# A nanobody against a Microvirga DUF6894 protein

The target's only cysteine sits on a helix, just past a run of acidic residues, within the site that this nanobody (VHH) is modelled to cover. The target is a DUF6894 domain-containing protein from Microvirga, possibly a single domain of it. All structures and binding effects here are computational predictions, and none was measured.

Target sequence: MPRFYFHIRNGDAFEDRDPEGEDLFDLEDACAEALDVARDFWKDWPHAEIGMAVEVVDEVGQTVLTVPFAAAVDPHSR

Starting nanobody: QVQLQESGGGLVQAGGSLRLSCAASGSTSNIELMGWYRQAPGKQREFVAISQGDTPLHAGSVKGRFTISRDNAKNTVYLQMNSLEPEDTAVYYCNVVINNIGYWGQGTQVTVSA

Folding the sequences together gives this model.
Amino acid sequence: MPRFYFHIRNGDAFEDRDPEGEDLFDLEDACAEALDVARDFWKDWPHAEIGMAVEVVDEVGQTVLTVPFAAAVDPHSR
Amino acid sequence: QVQLQESGGGLVQAGGSLRLSCAASGSTSNIELMGWYRQAPGKQREFVAISQGDTPLHAGSVKGRFTISRDNAKNTVYLQMNSLEPEDTAVYYCNVVINNIGYWGQGTQVTVSA
Repeated sequence: MPRFYFHIRNGDAFEDRDPEGEDLFDLEDACAEALDVARDFWKDWPHAEIGMAVEVVDEVGQTVLTVPFAAAVDPHSR
Repeated sequence: QVQLQESGGGLVQAGGSLRLSCAASGSTSNIELMGWYRQAPGKQREFVAISQGDTPLHAGSVKGRFTISRDNAKNTVYLQMNSLEPEDTAVYYCNVVINNIGYWGQGTQVTVSA
């Protein structure tokens, strides 16, 4: 199983780095996890910003997916 | 200032097909992502399919049955839903991300009867 790391980025800076990662079957599973990460961060951190994104990084450090919080949460339904 | 027009939902028997459409209008330059989400009663909204650029990604539960596609000239995203099951019954929401701003449709009901 490939391992993916789910970092939270605010612009060019990392708000939170994932030091452990998660073994997932494929990129679609990583996308689902990234959306859950964004939703959980949005719920748990009152200062989370809609301009944040989850940056999904593989084992060699390559960004393979960027999931904006705007794709995970509807700020009008909060 | 973006408006989303969703269409294509309805009632269908198990094994049937539906095609959802979501047209974005207004200030639609720089569309980063278009996608489909669904929410069944008493459940959280879940990812169904997204198109980031022209790269489609489908949730495992719908892979092989649902296909997301885009018409970039019309700023429209589609979801072709085949082999529908009662478990697919939900309100389906279109999402469009433009310049880090997320726009959500009002939702369209899909009901799959046994």

Numbering is sequential along each chain and follows no antibody scheme. The nanobody's CDR2 and nearby framework meet the target's L27, E28, C31, A32 and L35 on the helix, and L65 and T66 on a strand. CDR1, CDR3 and other framework residues cover target P68 to D74. Each trial mutates the current lead, initially the starting design, and is compared with it.

## The helix and its flanks

Trial 1 makes H58R in CDR2, which is predicted to improve binding. The histidine only grazes target E28, whereas arginine packs against it and forms both a salt bridge and a backbone hydrogen bond. Nanobody K63, already paired with target D26 and E28, adds a salt bridge to D29, although nanobody V97 leaves target P68. A long, positive side chain plausibly suits this acidic patch. The variant becomes the current lead.

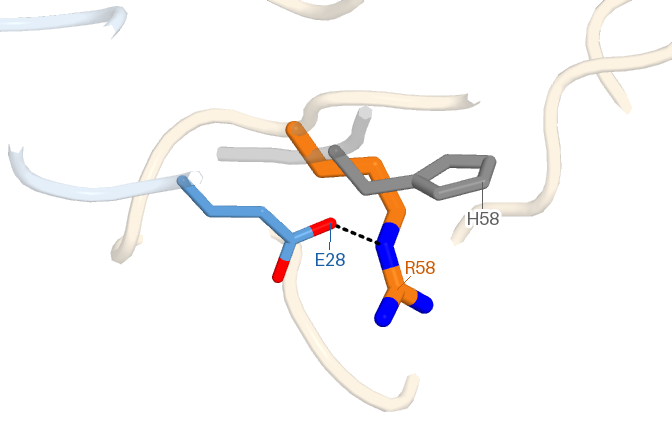
H58R beside target E28, with the old side chain in gray, the new one in orange and the target in blue. Each close-up shows one of several predicted models, with close polar atoms joined by dashes; the text counts only contacts that most of the models share.

Trial 2 combines L57I in CDR2 with G102D in CDR3, and the pair is far inferior by the score. In the current lead, L57 lies against target L27, E28, C31 and L65, while G102 just brushes target A70. The variant cannot be placed reliably on the target. Branching near the backbone at 57 or a new negative charge near an acidic target could be responsible. Neither mutation is kept.

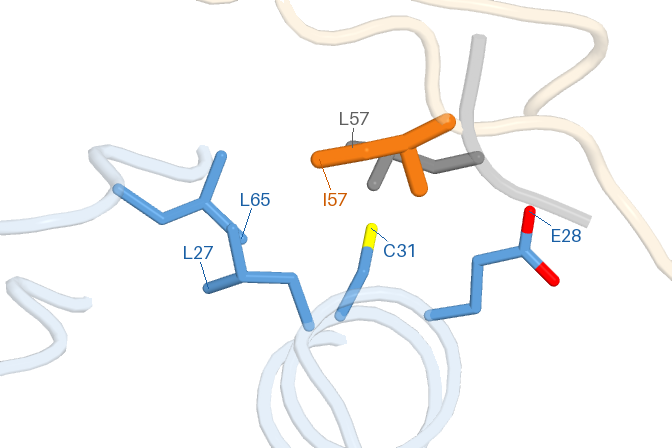
L57I with target L27, E28, C31 and L65.

Trial 3 pairs L57V with V97I in CDR3 and is predicted to diminish binding. Valine retains target E28 and C31 but no longer reaches L27 or L65, suggesting that leucine's length helps it span helix and strand. Isoleucine at 97 keeps target A70 and exchanges A71 for P68, and nanobody L33 also loses A71. The two effects cannot be separated, and the current lead stands.

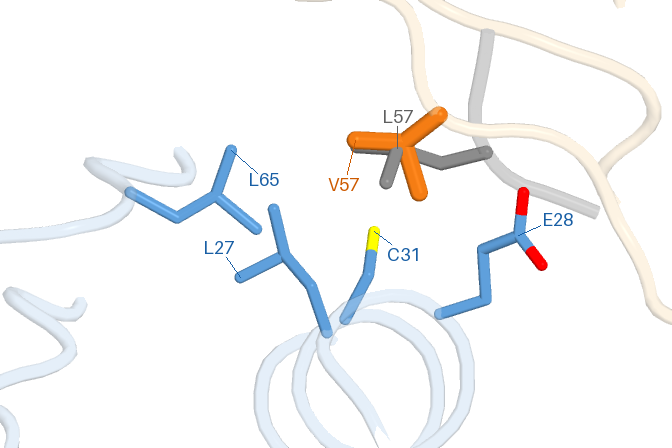
L57V with target L27, E28, C31 and L65.

## The strand and neighboring loop

Trial 4 introduces I50L in CDR2 and N100R in CDR3, giving a design that is superior by the score. Leucine rests on target C31, as isoleucine did. The asparagine at 100 only skims the target, while the longer arginine packs against G51 and P68, and nanobody V97 regains P68. The new contacts do not establish which mutation matters. Both enter the current lead.

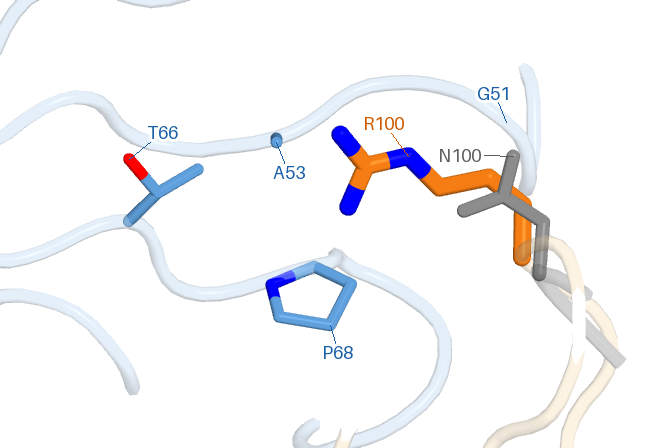
N100R with target G51, A53, T66 and P68.

In trial 5, Q52Y in CDR2 is predicted to boost binding. Tyrosine preserves the hydrogen bond that glutamine makes to the backbone of target T66 and adds packing against L65. Its larger nonpolar surface may suit this part of the strand. Y52 is carried forward with R58, L50 and R100.

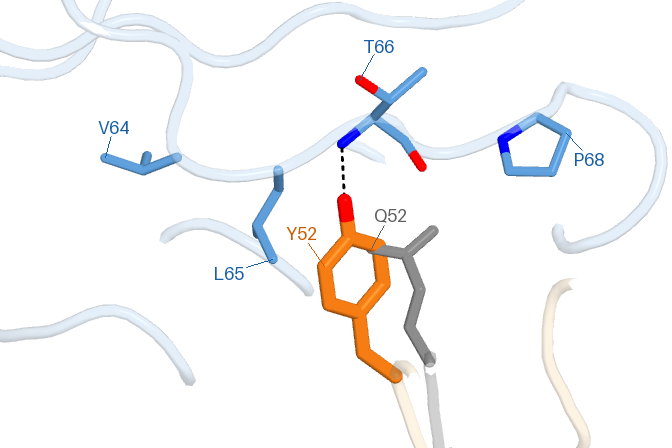
Q52Y with target V64, L65, T66 and P68.

## CDR2 at the edge of the site

Trial 6 makes P56L in CDR2, which is predicted to impair binding severely. Proline has only marginal contact with target E28, and the leucine variant yields no trustworthy binding geometry. Because proline restricts the backbone, it may hold the loop in a shape that presents the neighboring L57 and R58. The mutation is dropped.

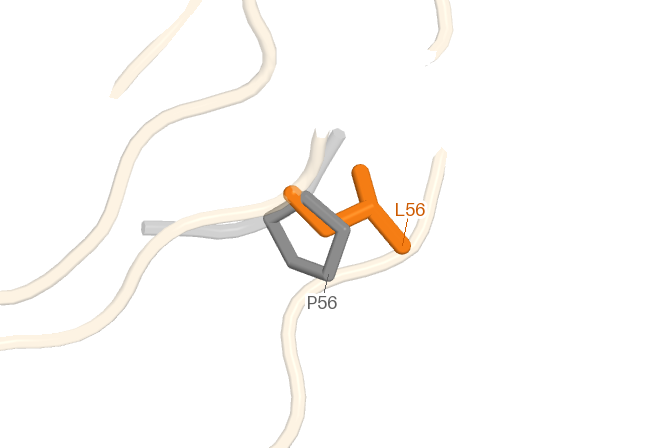
P56L, with no target residue near enough to be drawn.

Trial 7 places serine at the same position, and P56S is far inferior by the score. Again the complex cannot be modelled with confidence. A small polar residue fares as poorly as a larger hydrophobic one, which points toward backbone shape more than crowding. Proline stays.

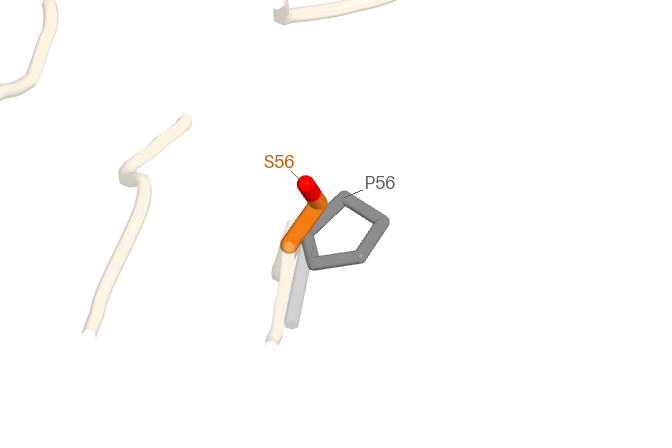
P56S, with no target residue close enough to show.

## CDR2 together with CDR3 and CDR1

Trial 8 joins Y52V and R100N, a combination predicted to impair binding. Valine still touches target L65 but lacks the hydrogen bond to T66. In the current lead, R100 hydrogen-bonds to the backbone of target G51, whereas asparagine makes only glancing contacts. Nanobody L50 also shifts from target C31 to L35, and nanobody N95 loses its hydrogen bond to the backbone of A70. This trial alone cannot apportion the loss, and both mutations are discarded.

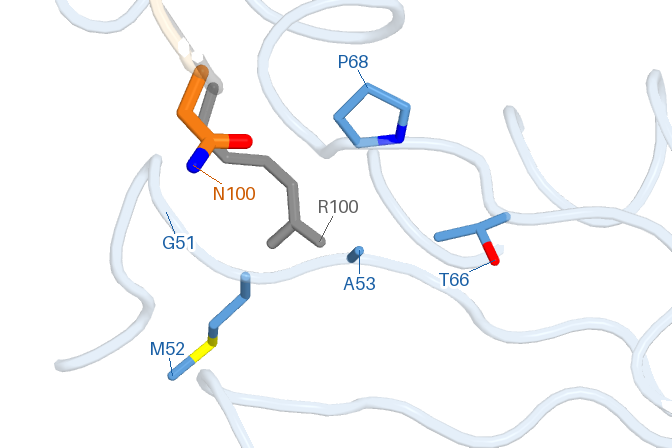
R100N with target G51, M52, A53, T66 and P68.

Trial 9, L57V with R100N, is predicted to diminish binding sharply. Here asparagine keeps the hydrogen bond to target G51. Valine gains target A32 but again gives up L27 and L65. Nearby, nanobody L50 leaves C31 for L35, R58 stops packing on E28, and K63 loses its salt bridge to D26. The shorter residue at 57 may unsettle the fit along the helix, though it is not tested alone. The current lead is unchanged.

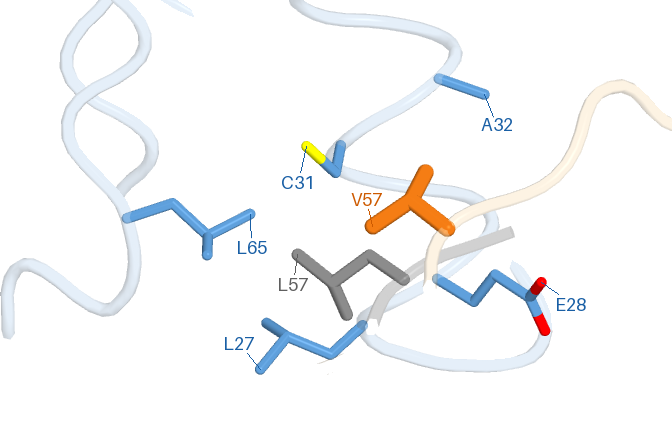
L57V with target L27, E28, C31, A32 and L65.

Trial 10 carries L33Y in CDR1 and R58Y, and by the score it is greatly inferior. In the current lead, L33 packs on target P68 and R58 engages E28. The variant has no dependable placement, so its contacts are unknown. Tyrosine cannot form the salt bridge at 58 and may be too bulky at 33. Neither mutation is retained.

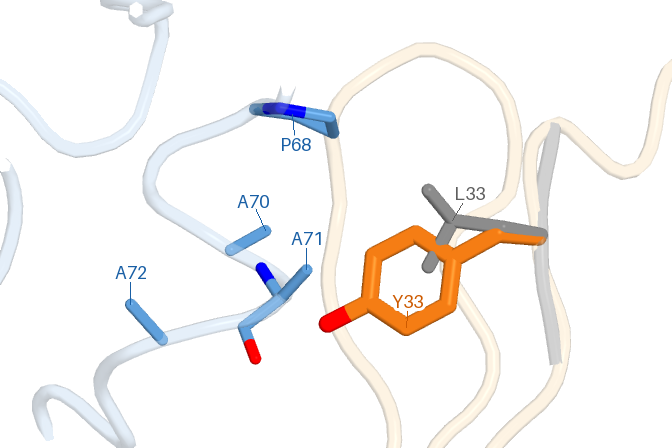
L33Y, laid onto the earlier design's pose, with target P68, A70, A71 and A72.

## Contacts with the target's backbone

With Y52I in trial 11, predicted binding is essentially unchanged. Isoleucine only brushes target L65, T66 and V67, giving up tyrosine's packing and hydrogen bond. As in trial 8, nanobody L50 moves from C31 to L35 and N95 loses its bond to A70. The contacts do not explain the even result, but it suggests that these losses alone do not account for trial 8. Y52 remains in the current lead.

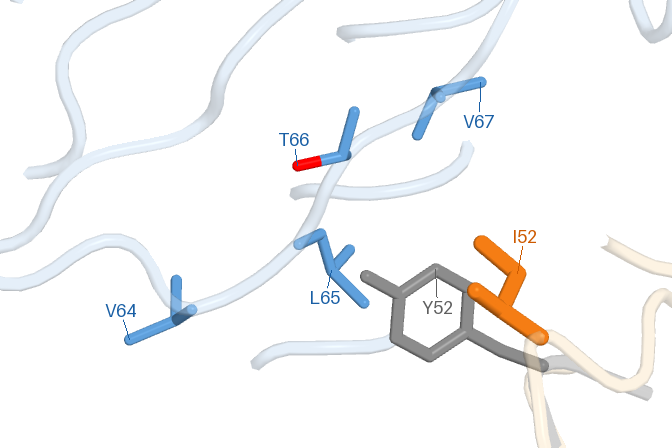
Y52I with target V64, L65, T66 and V67.

Trial 12 makes N95W in CDR3 and is predicted to impair binding substantially. Tryptophan keeps the hydrogen bond to the backbone of target A70 and adds packing on A70 and V73, while nanobody F47 loses target A32. The large ring may disturb how the nanobody sits against the helix, although the contacts explain little of so large a drop. Asparagine is kept.

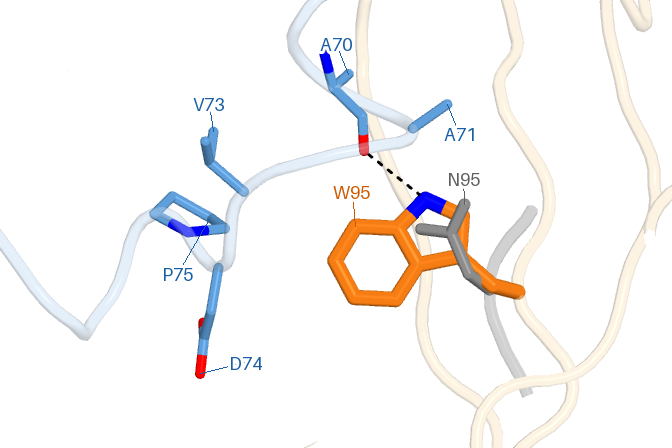
N95W with target A70, A71, V73, D74 and P75.

In trial 13, R100S is about equal to the current lead by the score. Arginine's hydrogen bond to target G51 disappears, and serine scarcely reaches target I50 and A70. That bond therefore seems to contribute little. The mutation is not adopted.

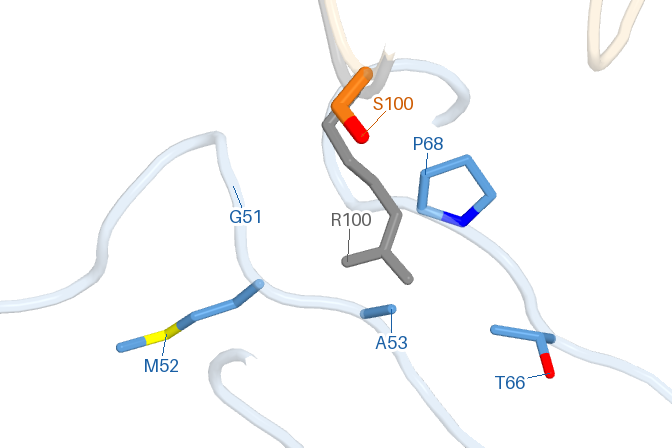
R100S with target G51, M52, A53, T66 and P68.

Trial 14 tests R100N alone, with no appreciable change in predicted binding. Asparagine lacks the hydrogen bond and lightly touches target G51, P68 and A70. This makes Y52V and L57V the likelier causes of the losses in trials 8 and 9. It also hints that I50L mattered in trial 4, although position 52 has changed since then. R100 is retained.

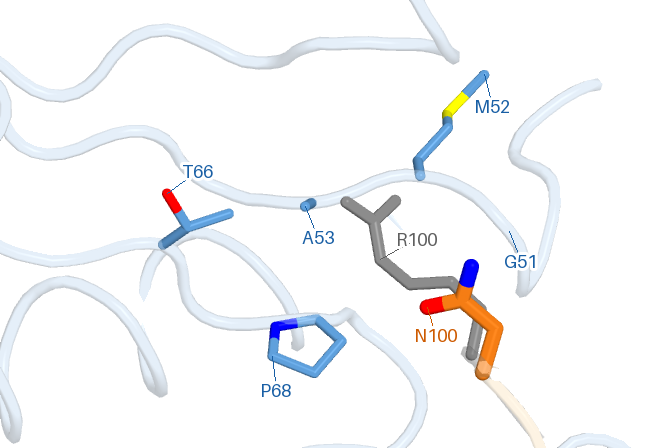
R100N with target G51, M52, A53, T66 and P68.

R100Q, in trial 15, is predicted neither to boost nor to diminish binding noticeably. Glutamine also forgoes the hydrogen bond and merely grazes target I50, G51 and A70. Position 100 appears to accept polar residues of varied length, with or without a positive charge. The current lead stands.

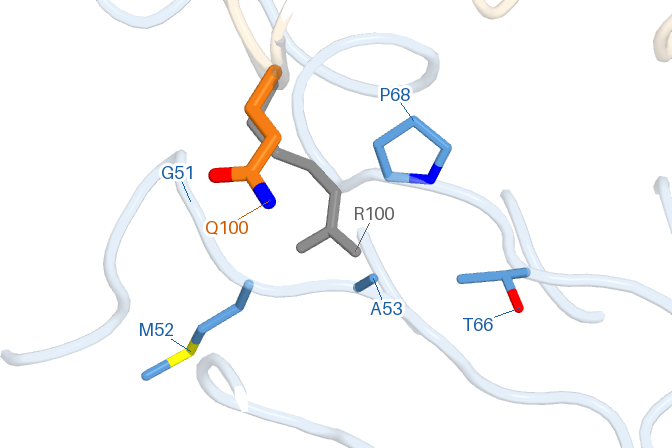
R100Q with target G51, M52, A53, T66 and P68.

## Around the acidic patch

Trial 16 makes R58L, which is inferior by the score. The backbone hydrogen bond with target E28 survives, but the salt bridge and packing are gone. Nanobody K63 also loses target D29, L50 loses C31, and L57 loses L65. Together with trial 1, this suggests that arginine's charge and reach help seat CDR2 on the helix. Arginine stays.

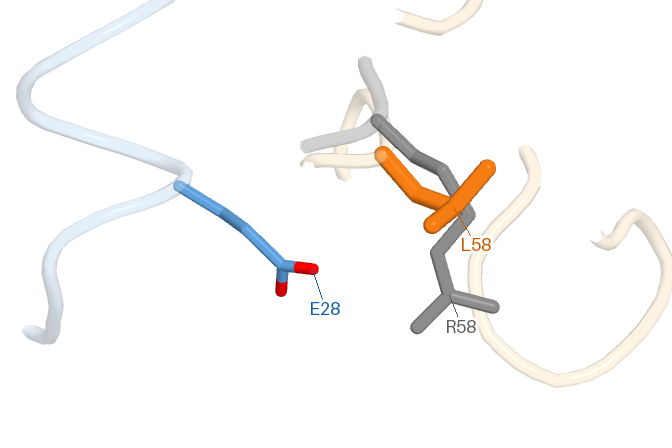
R58L with target E28.

In trial 17, P56R is predicted to diminish binding greatly. Like proline, arginine hardly touches target E28, and it forms no salt bridge. Nanobody R58 loses its packing on E28 and R100 its hydrogen bond to G51, while F47 gains target C31 and Y52 packs on T66. A disturbed loop shape would fit all three replacements of this proline. The mutation is not kept.

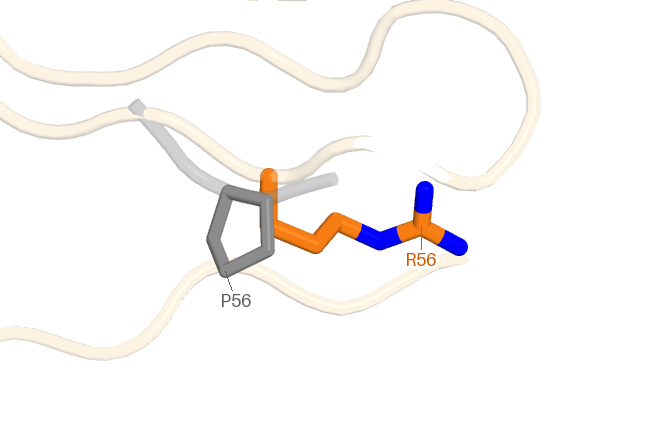
P56R, with no target residue within drawing range.

Trial 18 combines L33P and R58Y and is far inferior by the score. No credible complex emerges, so the fate of the contacts with target P68 and E28 is unknown. Proline could distort CDR1, but R58Y is shared with trial 10 and might contribute to both results. Neither mutation is isolated, and neither is kept.

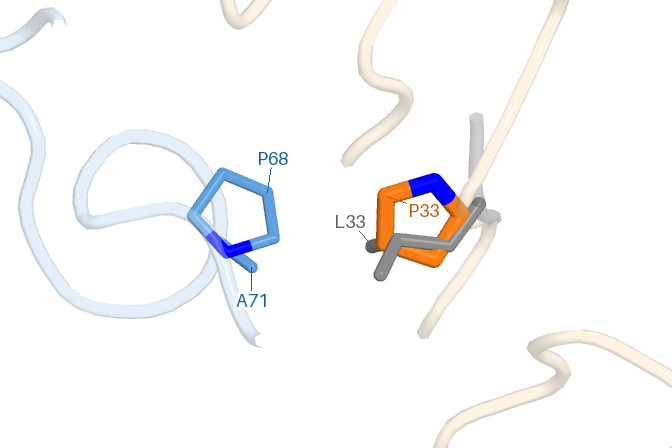
L33P, laid onto the earlier design's pose, with target P68 and A71.

## The interface as a whole

The best design is the one from trial 5, carrying I50L, Q52Y, H58R and N100R. It is far superior to the starting nanobody by the score, and its predicted interface is moderately confident.

Final nanobody: QVQLQESGGGLVQAGGSLRLSCAASGSTSNIELMGWYRQAPGKQREFVALSYGDTPLRAGSVKGRFTISRDNAKNTVYLQMNSLEPEDTAVYYCNVVINRIGYWGQGTQVTVSA

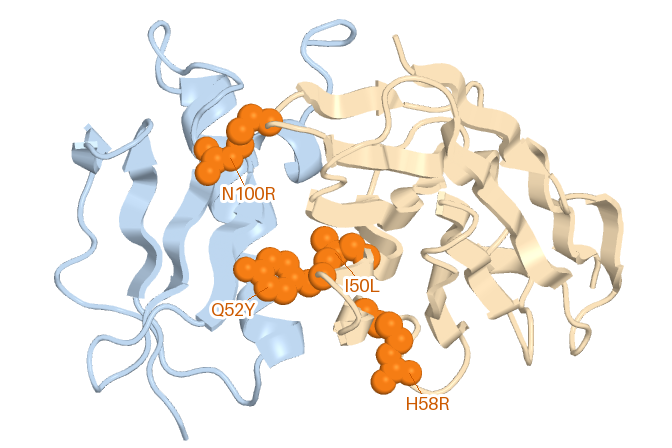
The whole final complex, with the target pale blue, the nanobody pale orange and the side chains that differ from the start shown as orange spheres.

The predictions favor long, positive side chains facing the target's D26, E28 and D29, supplied by nanobody R58 and K63. Beside them, they favor leucine at 57 spanning target L27, C31 and L65, and proline at 56, probably for loop shape. Nanobody L50 and F47 provide nonpolar cover for the helix at C31, A32 and L35. At 52, tyrosine is favored against target L65 and T66, with isoleucine about as good.

Across target P68 to D74, the modelled interface uses nanobody L33, V97 and W104 for packing, and N95 and Y37 for hydrogen bonds to the backbone of A70 and A71. Position 100 tolerates every polar residue tried. The predictions argue against replacing P56, removing the charge at 58 or putting tryptophan at 95. Less directly, since these mutations come only in pairs, they also disfavor valine at 52 and valine or isoleucine at 57.